A methionine lay on a helix in the middle of the site, its flexible, nonpolar side chain flanked by a valine and an arginine. It belonged to our target, a Myxococcota protein with a putative pyridoxamine 5'-phosphate oxidase domain.

Here was the target: MAKPSEPDPVSALMRLLTEHWVLTLALADQPAPYPTPLFYALAEPDTIGRHAAPLLVFASDPDSHHGRLAGSSPTAAAAALYLETETPGQIRGAQLRGTLVREERFTTAGATKLRARYLARHGVAEPTLAAGRHRLYALIVTWAKLTDNRLGFGVHPTASFEAACSEVRAGAEADRPAGSSGAEVEQSQA

And here was the starting minibinder, 93 residues long: SEIEREALKHREKVAKKIKKLGVEAEPKAFEFIDPRGKEVIIAPFNLKGSEKNVKKAAKLIKKEVKKFAKKKGVDLILIIFHNGKVKMIFFDN

Predicted complex (target, then binder):
Amino acid sequence: MAKPSEPDPVSALMRLLTEHWVLTLALADQPAPYPTPLFYALAEPDTIGRHAAPLLVFASDPDSHHGRLAGSSPTAAAAALYLETETPGQIRGAQLRGTLVREERFTTAGATKLRARYLARHGVAEPTLAAGRHRLYALIVTWAKLTDNRLGFGVHPTASFEAACSEVRAGAEADRPAGSSGAEVEQSQA
Amino acid sequence: SEIEREALKHREKVAKKIKKLGVEAEPKAFEFIDPRGKEVIIAPFNLKGSEKNVKKAAKLIKKEVKKFAKKKGVDLILIIFHNGKVKMIFFDN
């Protein structure tokens, strides 16, 4: 069967996210937004609640500069992913906007699934996560703009996703245990 | 490729099954990619029907395409649309 001349934006986004390994996260900062390149994994939207927005999970030290900017509360964030090439007609990428949430907002089951998904893609990170210094973060993608110059300059399909408050754990389950459970136990169960 | 032809035939069979649930599948192009030497199928379904019937159809689609992907040794990303909005994204279990 012949492929259509223009796939839908959501399918194109999922293709792009599957084909890439690194995103650049952008967080508000002074004197200018702060960019951080990060290894990420694409995860199922309902892993951390009832929603249909793509999740991009990564692990970072919460004491890093971008970790401090993100904090432990949901934070507005942007991201970009692009194929680096000297051939302008082959440039493909996406600009993303969304809400960044830290694993204390996940259910125990959700955190476990996200950790497994991240390690399946980035297995070399296992000792770092086991050591307990790093936390999982998820970017809940609410909007994306795609660039694929093979379609011609100026053609930038967009996609939007619902990211209601229910995309994080509801109610008391969002309360994180005070350091009593330890990061490793919380990450393993989460 | 052979997997592509088989996937599209399977899509038609699944569409017939959900039609019995009162759900029509509007055509959307499947994507076939091989980013790591293992093929990934991106399978969008745009569903028309009541919310109740679409929920039933989505579960049937998930079951059927997961079984197909396992049999063929490929990874799967399923996207369910209802009324133009993303209802479910299921990624390799």

Every structure and outcome came from prediction, and none was confirmed by experiment.

The binder laid its strands across the site, with its Ile42, Ile77 and Ile79 meeting that methionine, target Met14. Each candidate was built on the best design so far, which I'll call the reference, and compared with it.

## Candidate 1: L8E and V86I

Binder Leu8, on the first helix, touched target Met1, while Val86, on the fourth strand, met target Val10 and Ala52. The pair L8E and V86I was computed to be strongly unfavorable. No reliable complex emerged, so contacts could not explain why.

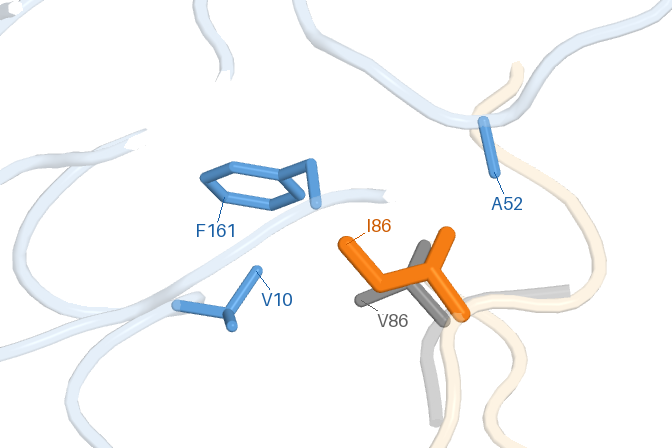
V86I laid onto the earlier pose near target Val10, Ala52 and Phe161, with the old side chain gray, the new one orange and target residues blue. Each close-up shows one of several predicted models, with close polar atoms joined by dashes; the discussion ignores those that don't recur across predictions.

## Candidate 2: I89Y and F90A

On the binder's fourth strand, Ile89 rested against target Pro45 and Pro54, and Phe90 against target Glu44. Enlarging one and trimming the other was computed to be unfavorable. The tyrosine additionally reached target Met14, Ala52 and Ala53, but the alanine only grazed Glu44. Perhaps losing the phenyl ring outweighed the gains.

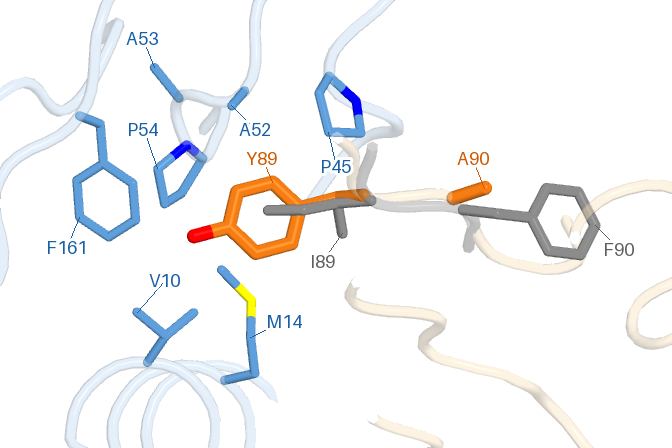
I89Y and F90A, with target residues including Met14, Pro45 and Pro54.

## Candidate 3: I79Y and F91Y

Tyrosines replaced binder Ile79, which met target Val10, Ser11 and Met14, and binder Phe91, which touched target Leu42 and Glu44 and made a backbone hydrogen bond to the latter. The computed effect was strongly unfavorable, with no dependable pose. A bulky ring may have crowded the target helix, though neither substitution was tested alone.

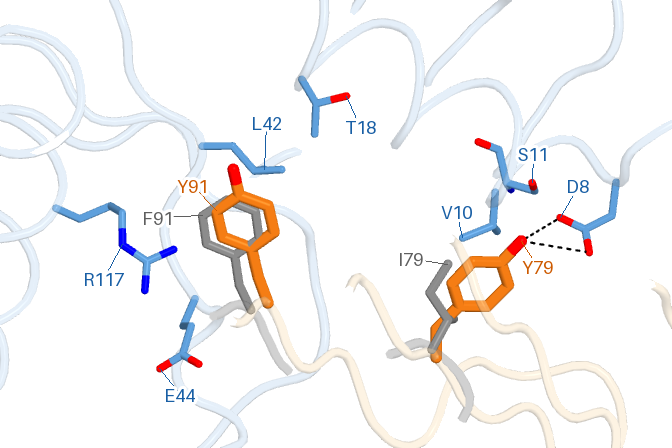
F91Y and I79Y, with target residues including Val10, Ser11, Leu42 and Glu44.

## Candidate 4: P35I and I89R

Binder Pro35 sat in a loop against target Glu19, and binder Ile89 covered target Pro45 and Pro54. Together, P35I and I89R were computed to be highly unfavorable, and the binder could not be confidently placed. A charge beside nonpolar prolines could have been costly, as could a loosened loop.

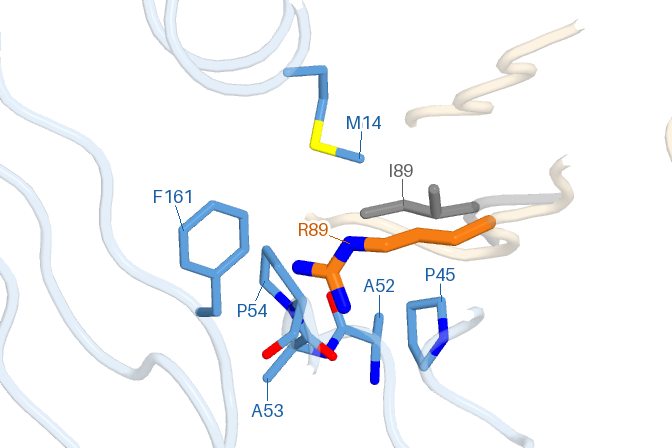
I89R laid onto the earlier pose, near target Met14, Pro45 and Pro54.

## Candidate 5: R36E and I89T

These substitutions reversed the charge of binder Arg36, which leaned on target Trp21, and shortened binder Ile89 beside the two prolines. They were computed to be unfavorable. The glutamate still touched Trp21. The threonine met target Met14 and hydrogen-bonded to the backbone of Ala52, but left Pro54, and binder Phe91 lost its backbone hydrogen bond. The new polar contact apparently did not repay those losses.

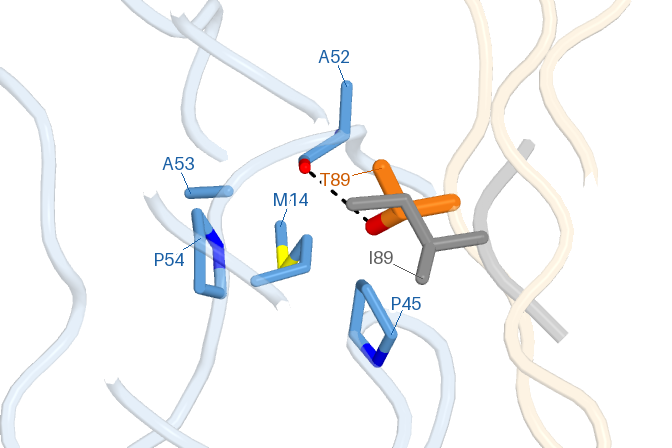
I89T among target Met14, Pro45, Ala52, Ala53 and Pro54.

## Candidate 6: R36G and I79T

Here two binder side chains shrank: Arg36, on target Trp21, and Ile79, on the target helix. The result was computed to be unfavorable. Glycine made no lasting contact, and threonine kept only target Val10, so reduced packing was a plausible cause.

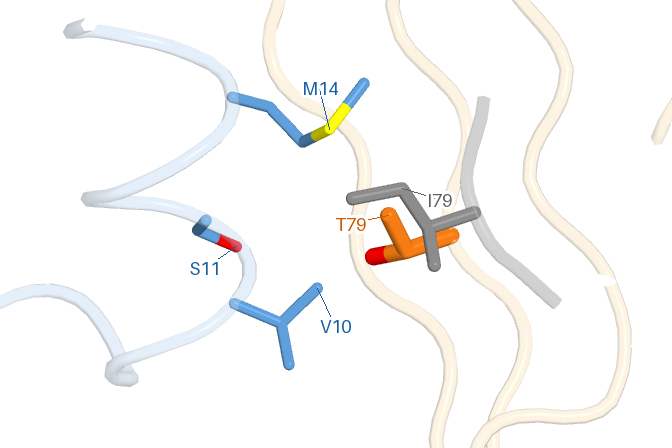
I79T facing target Val10, Ser11 and Met14.

## Candidate 7: I77Y and V86L

Binder Ile77 touched target Met14, and binder Val86 touched target Val10 and Ala52. Replacing them with tyrosine and leucine was computed to be unfavorable. Yet both reached further, the tyrosine to target Thr18 and Leu42, the leucine to target Phe161. The contacts left this result unexplained, and the starting design remained the reference.

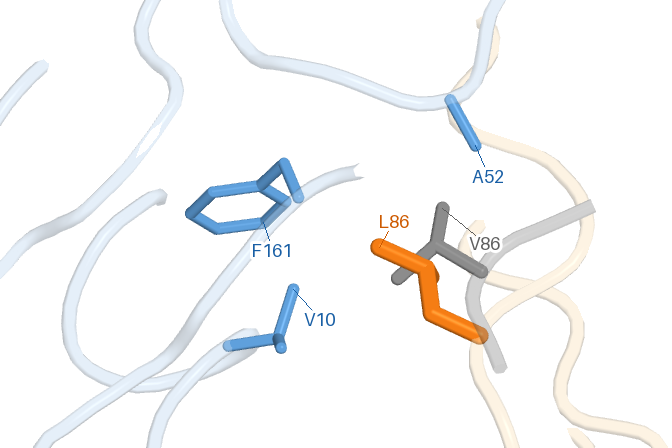
V86L beside target Val10, Ala52 and Phe161.

## Candidate 8: F81Q and M88L

Binder Phe81 lay against target Val10, whereas binder Met88 had no consistent partner. F81Q with M88L was computed to be strongly favorable, and this became the reference.

The glutamine kept Val10 and added a hydrogen bond to target Asp8. The leucine settled against target Met14, Pro45 and Pro54. The pose shifted, bringing binder Phe90 onto target Leu42 and Ala43, while binder Ile89 and Phe91 gave up some contacts. An amide probably suited the acidic edge, and leucine the nonpolar patch, but the credit could not be divided.

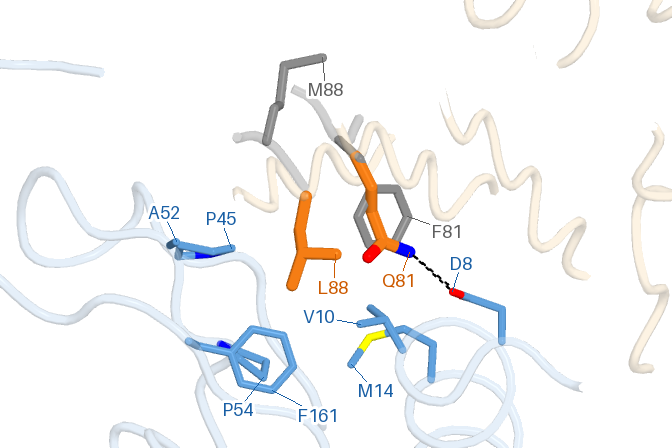
M88L and F81Q, with target residues including Asp8, Val10, Met14, Pro45 and Pro54.

## Candidate 9: I33Q and L88F

Binder Ile33 now spanned target Arg15, Thr18 and Glu19, and binder Leu88 occupied the methionine and proline patch. Glutamine and phenylalanine in their places were computed to be strongly unfavorable. The pose moved, the glutamine kept only Arg15, the phenylalanine found no stable contact, and binder Gln81 lost its hydrogen bond. The ring may have fitted poorly where leucine had sat.

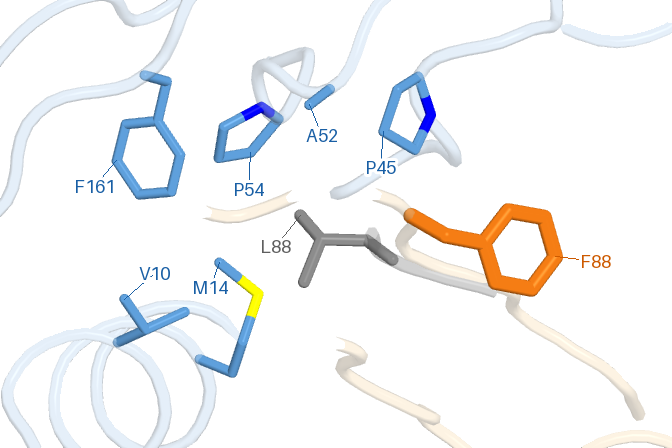
L88F, with target residues including Met14, Pro45 and Pro54.

## Candidate 10: I33R and R36K

Arginine replaced binder Ile33 along the target helix, and lysine replaced binder Arg36 at target Trp21. This candidate was computed to be unfavorable by a wide margin. The lysine kept Trp21, and in a shifted pose the new arginine formed a salt bridge with target Glu19. It also lay close to target Arg15, so repulsion may have outweighed that bridge.

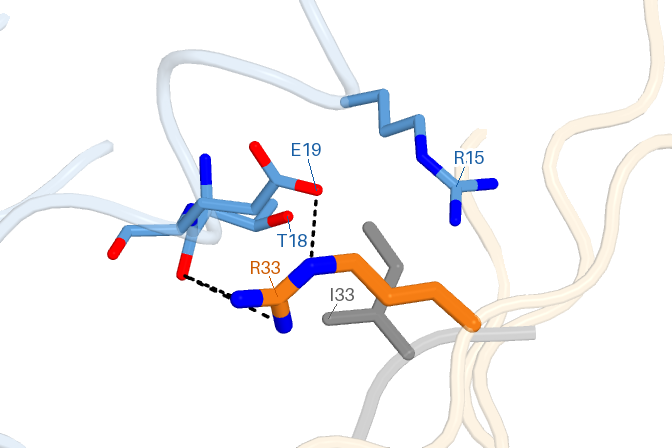
I33R beside target Arg15, Thr18 and Glu19.

## Candidate 11: F30Y and D75N

Neither binder Phe30, in a loop, nor binder Asp75, on the third strand, had a persistent target contact. F30Y and D75N were computed to be favorable, and both were carried into the new reference. The new residues did not engage the target either, and binder Pro35 left target Trp21, so the contacts offered no explanation.

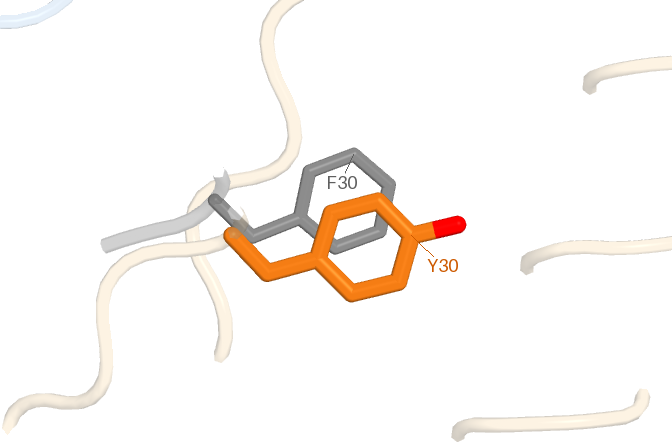
F30Y, with no target residue near enough to be drawn.

## Candidate 12: P27I and I33K

Binder Pro27 had no regular partner, while binder Ile33 rested on target Arg15 and Thr18. Exchanging them for isoleucine and lysine was computed to be unfavorable. Neither newcomer held a contact. Binder Phe32 took over Arg15 and Thr18, but binder Glu31 lost its salt bridge to Arg15. Again, a positive charge may have been unwelcome there.

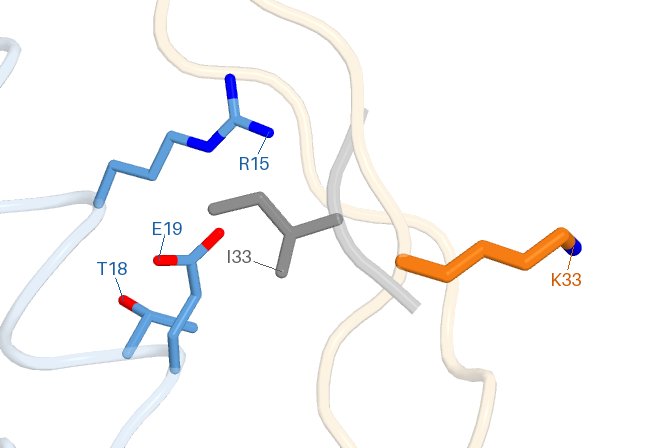
I33K with target Arg15, Thr18 and Glu19.

## Candidate 13: F32V and R36K

In the reference, binder Phe32 merely brushed target Arg15, and binder Arg36 lay on target Trp21. F32V with R36K was computed to be about neutral, and the reference stood. The valine made no steady contact, and the lysine retained Trp21. That tolerance pointed to I33R as the likelier problem in candidate 10.

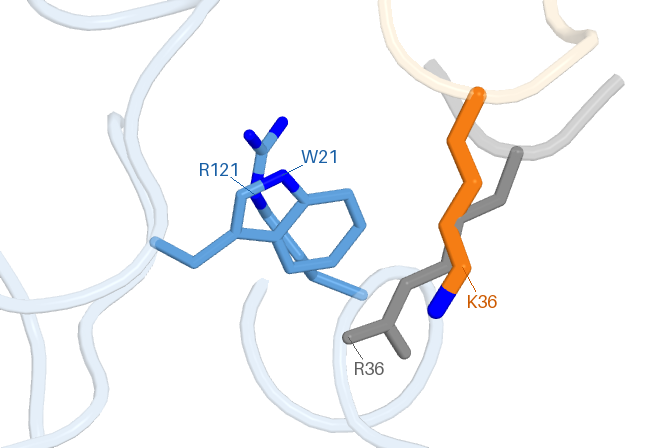
R36K near target Trp21 and Arg121.

## Candidate 14: K28M and F90Y

Binder Lys28 skimmed target Asp8. Binder Phe90 contacted target Leu42, Ala43, Glu44 and Arg117, with a backbone hydrogen bond to Glu44. The two substitutions were computed to be unfavorable. The methionine pressed against Asp8, and the tyrosine gained target Pro45 but lost Arg117 and the hydrogen bond. The hydroxyl may have disturbed the strand's fit, or removing a positive charge near Asp8 may have mattered.

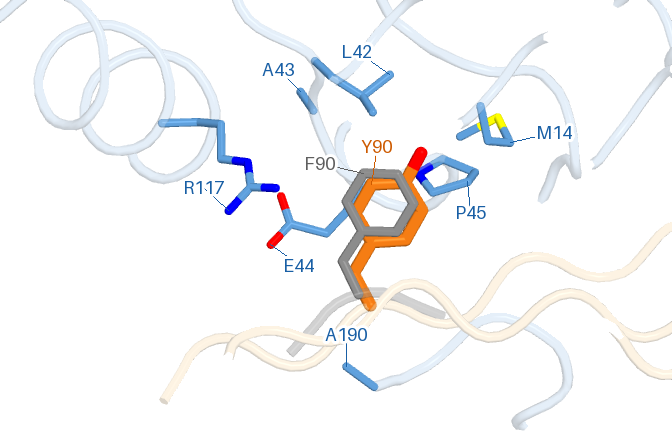
F90Y, with target residues including Leu42, Ala43, Glu44, Pro45 and Arg117.

## Candidate 15: N46R and I79H

Binder Asn46 scarcely reached target Asp8, and binder Ile79 covered target Val10, Ser11 and Met14. Arginine and histidine there were computed to make little difference, and were not kept. The arginine formed a salt bridge with Asp8, and the histidine hydrogen-bonded to Ser11 but left Met14. Binder Lys85 also paired with target Glu162. Polar gains may have balanced lost packing.

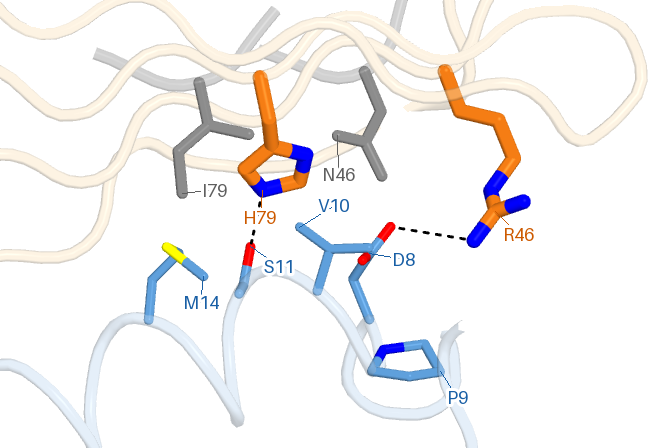
I79H and N46R with target Asp8, Pro9, Val10, Ser11 and Met14.

## Candidate 16: I42T and I77T

Binder Ile42 and Ile77 both touched target Met14, and the former also met target Arg15. Turning both into threonine was computed to be strongly unfavorable, leaving no trustworthy pose. Smaller, more polar side chains probably covered the methionine poorly.

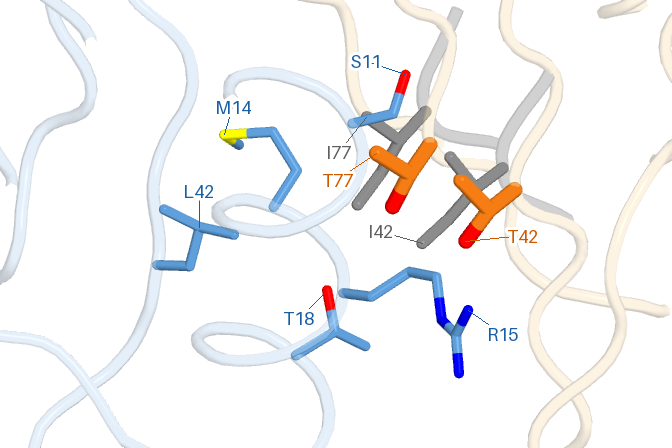
I77T and I42T, with target residues including Met14, Arg15 and Thr18.

## Candidate 17: I79L and L88V

Binder Ile79 lay on target Val10, Ser11 and Met14, and binder Leu88 on target Met14, Pro45 and Pro54. The computed effect of I79L with L88V was strongly unfavorable. The new leucine kept its predecessor's partners, but the valine hardly reached its patch, and binder Ile77 lost Met14. A side chain too short at position 88 was the likelier cause, though it was not isolated.

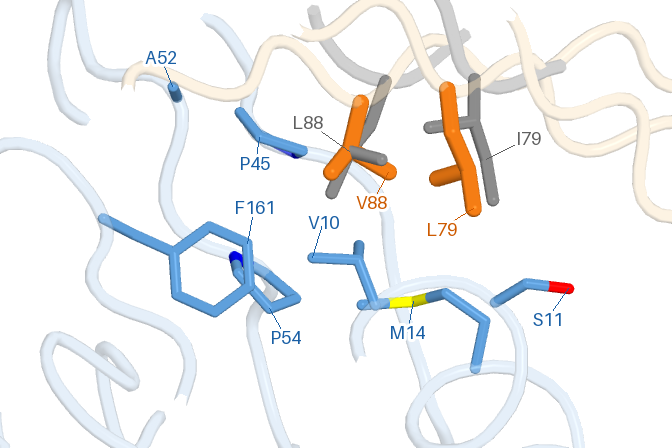
L88V and I79L, with target residues including Val10, Met14, Pro45 and Pro54.

## What the predictions favored

The best design was candidate 11, carrying F30Y, D75N, F81Q and M88L. It was computed to be far more favorable than the start, with a confidently predicted interface.

Its sequence was: SEIEREALKHREKVAKKIKKLGVEAEPKAYEFIDPRGKEVIIAPFNLKGSEKNVKKAAKLIKKEVKKFAKKKGVNLILIIQHNGKVKLIFFDN

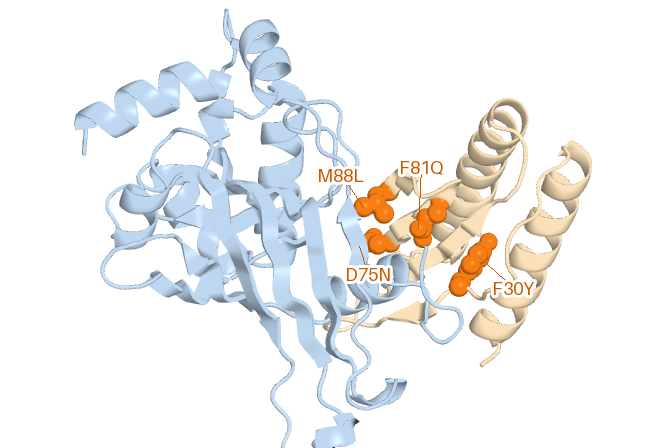
The final complex, with the target pale blue, the binder pale orange and side chains that differ from the start as orange spheres.

So what did this target want? Substitutions came in pairs, so lessons about single positions remained inferences. The predictions favored branched, nonpolar side chains around target Met14: isoleucines at binder positions 42, 77 and 79, and a leucine at 88 that also reached target Pro45 and Pro54. Beside that core, they favored binder Ile33 against target Arg15 and Thr18, and binder Phe90 along target Leu42 to Glu44.

At the rim, the favored design paired binder Gln81 with target Asp8, binder Glu31 with target Arg15, and binder Asp92 with target Arg117. Either arginine or lysine at binder position 36 served against target Trp21.

The predictions went against binders with threonines around Met14, valine or phenylalanine at 88, polar or positive residues at 33, or alanine or tyrosine at 90. They favored keeping the nonpolar core closely fitted, with polar partners placed at its edge.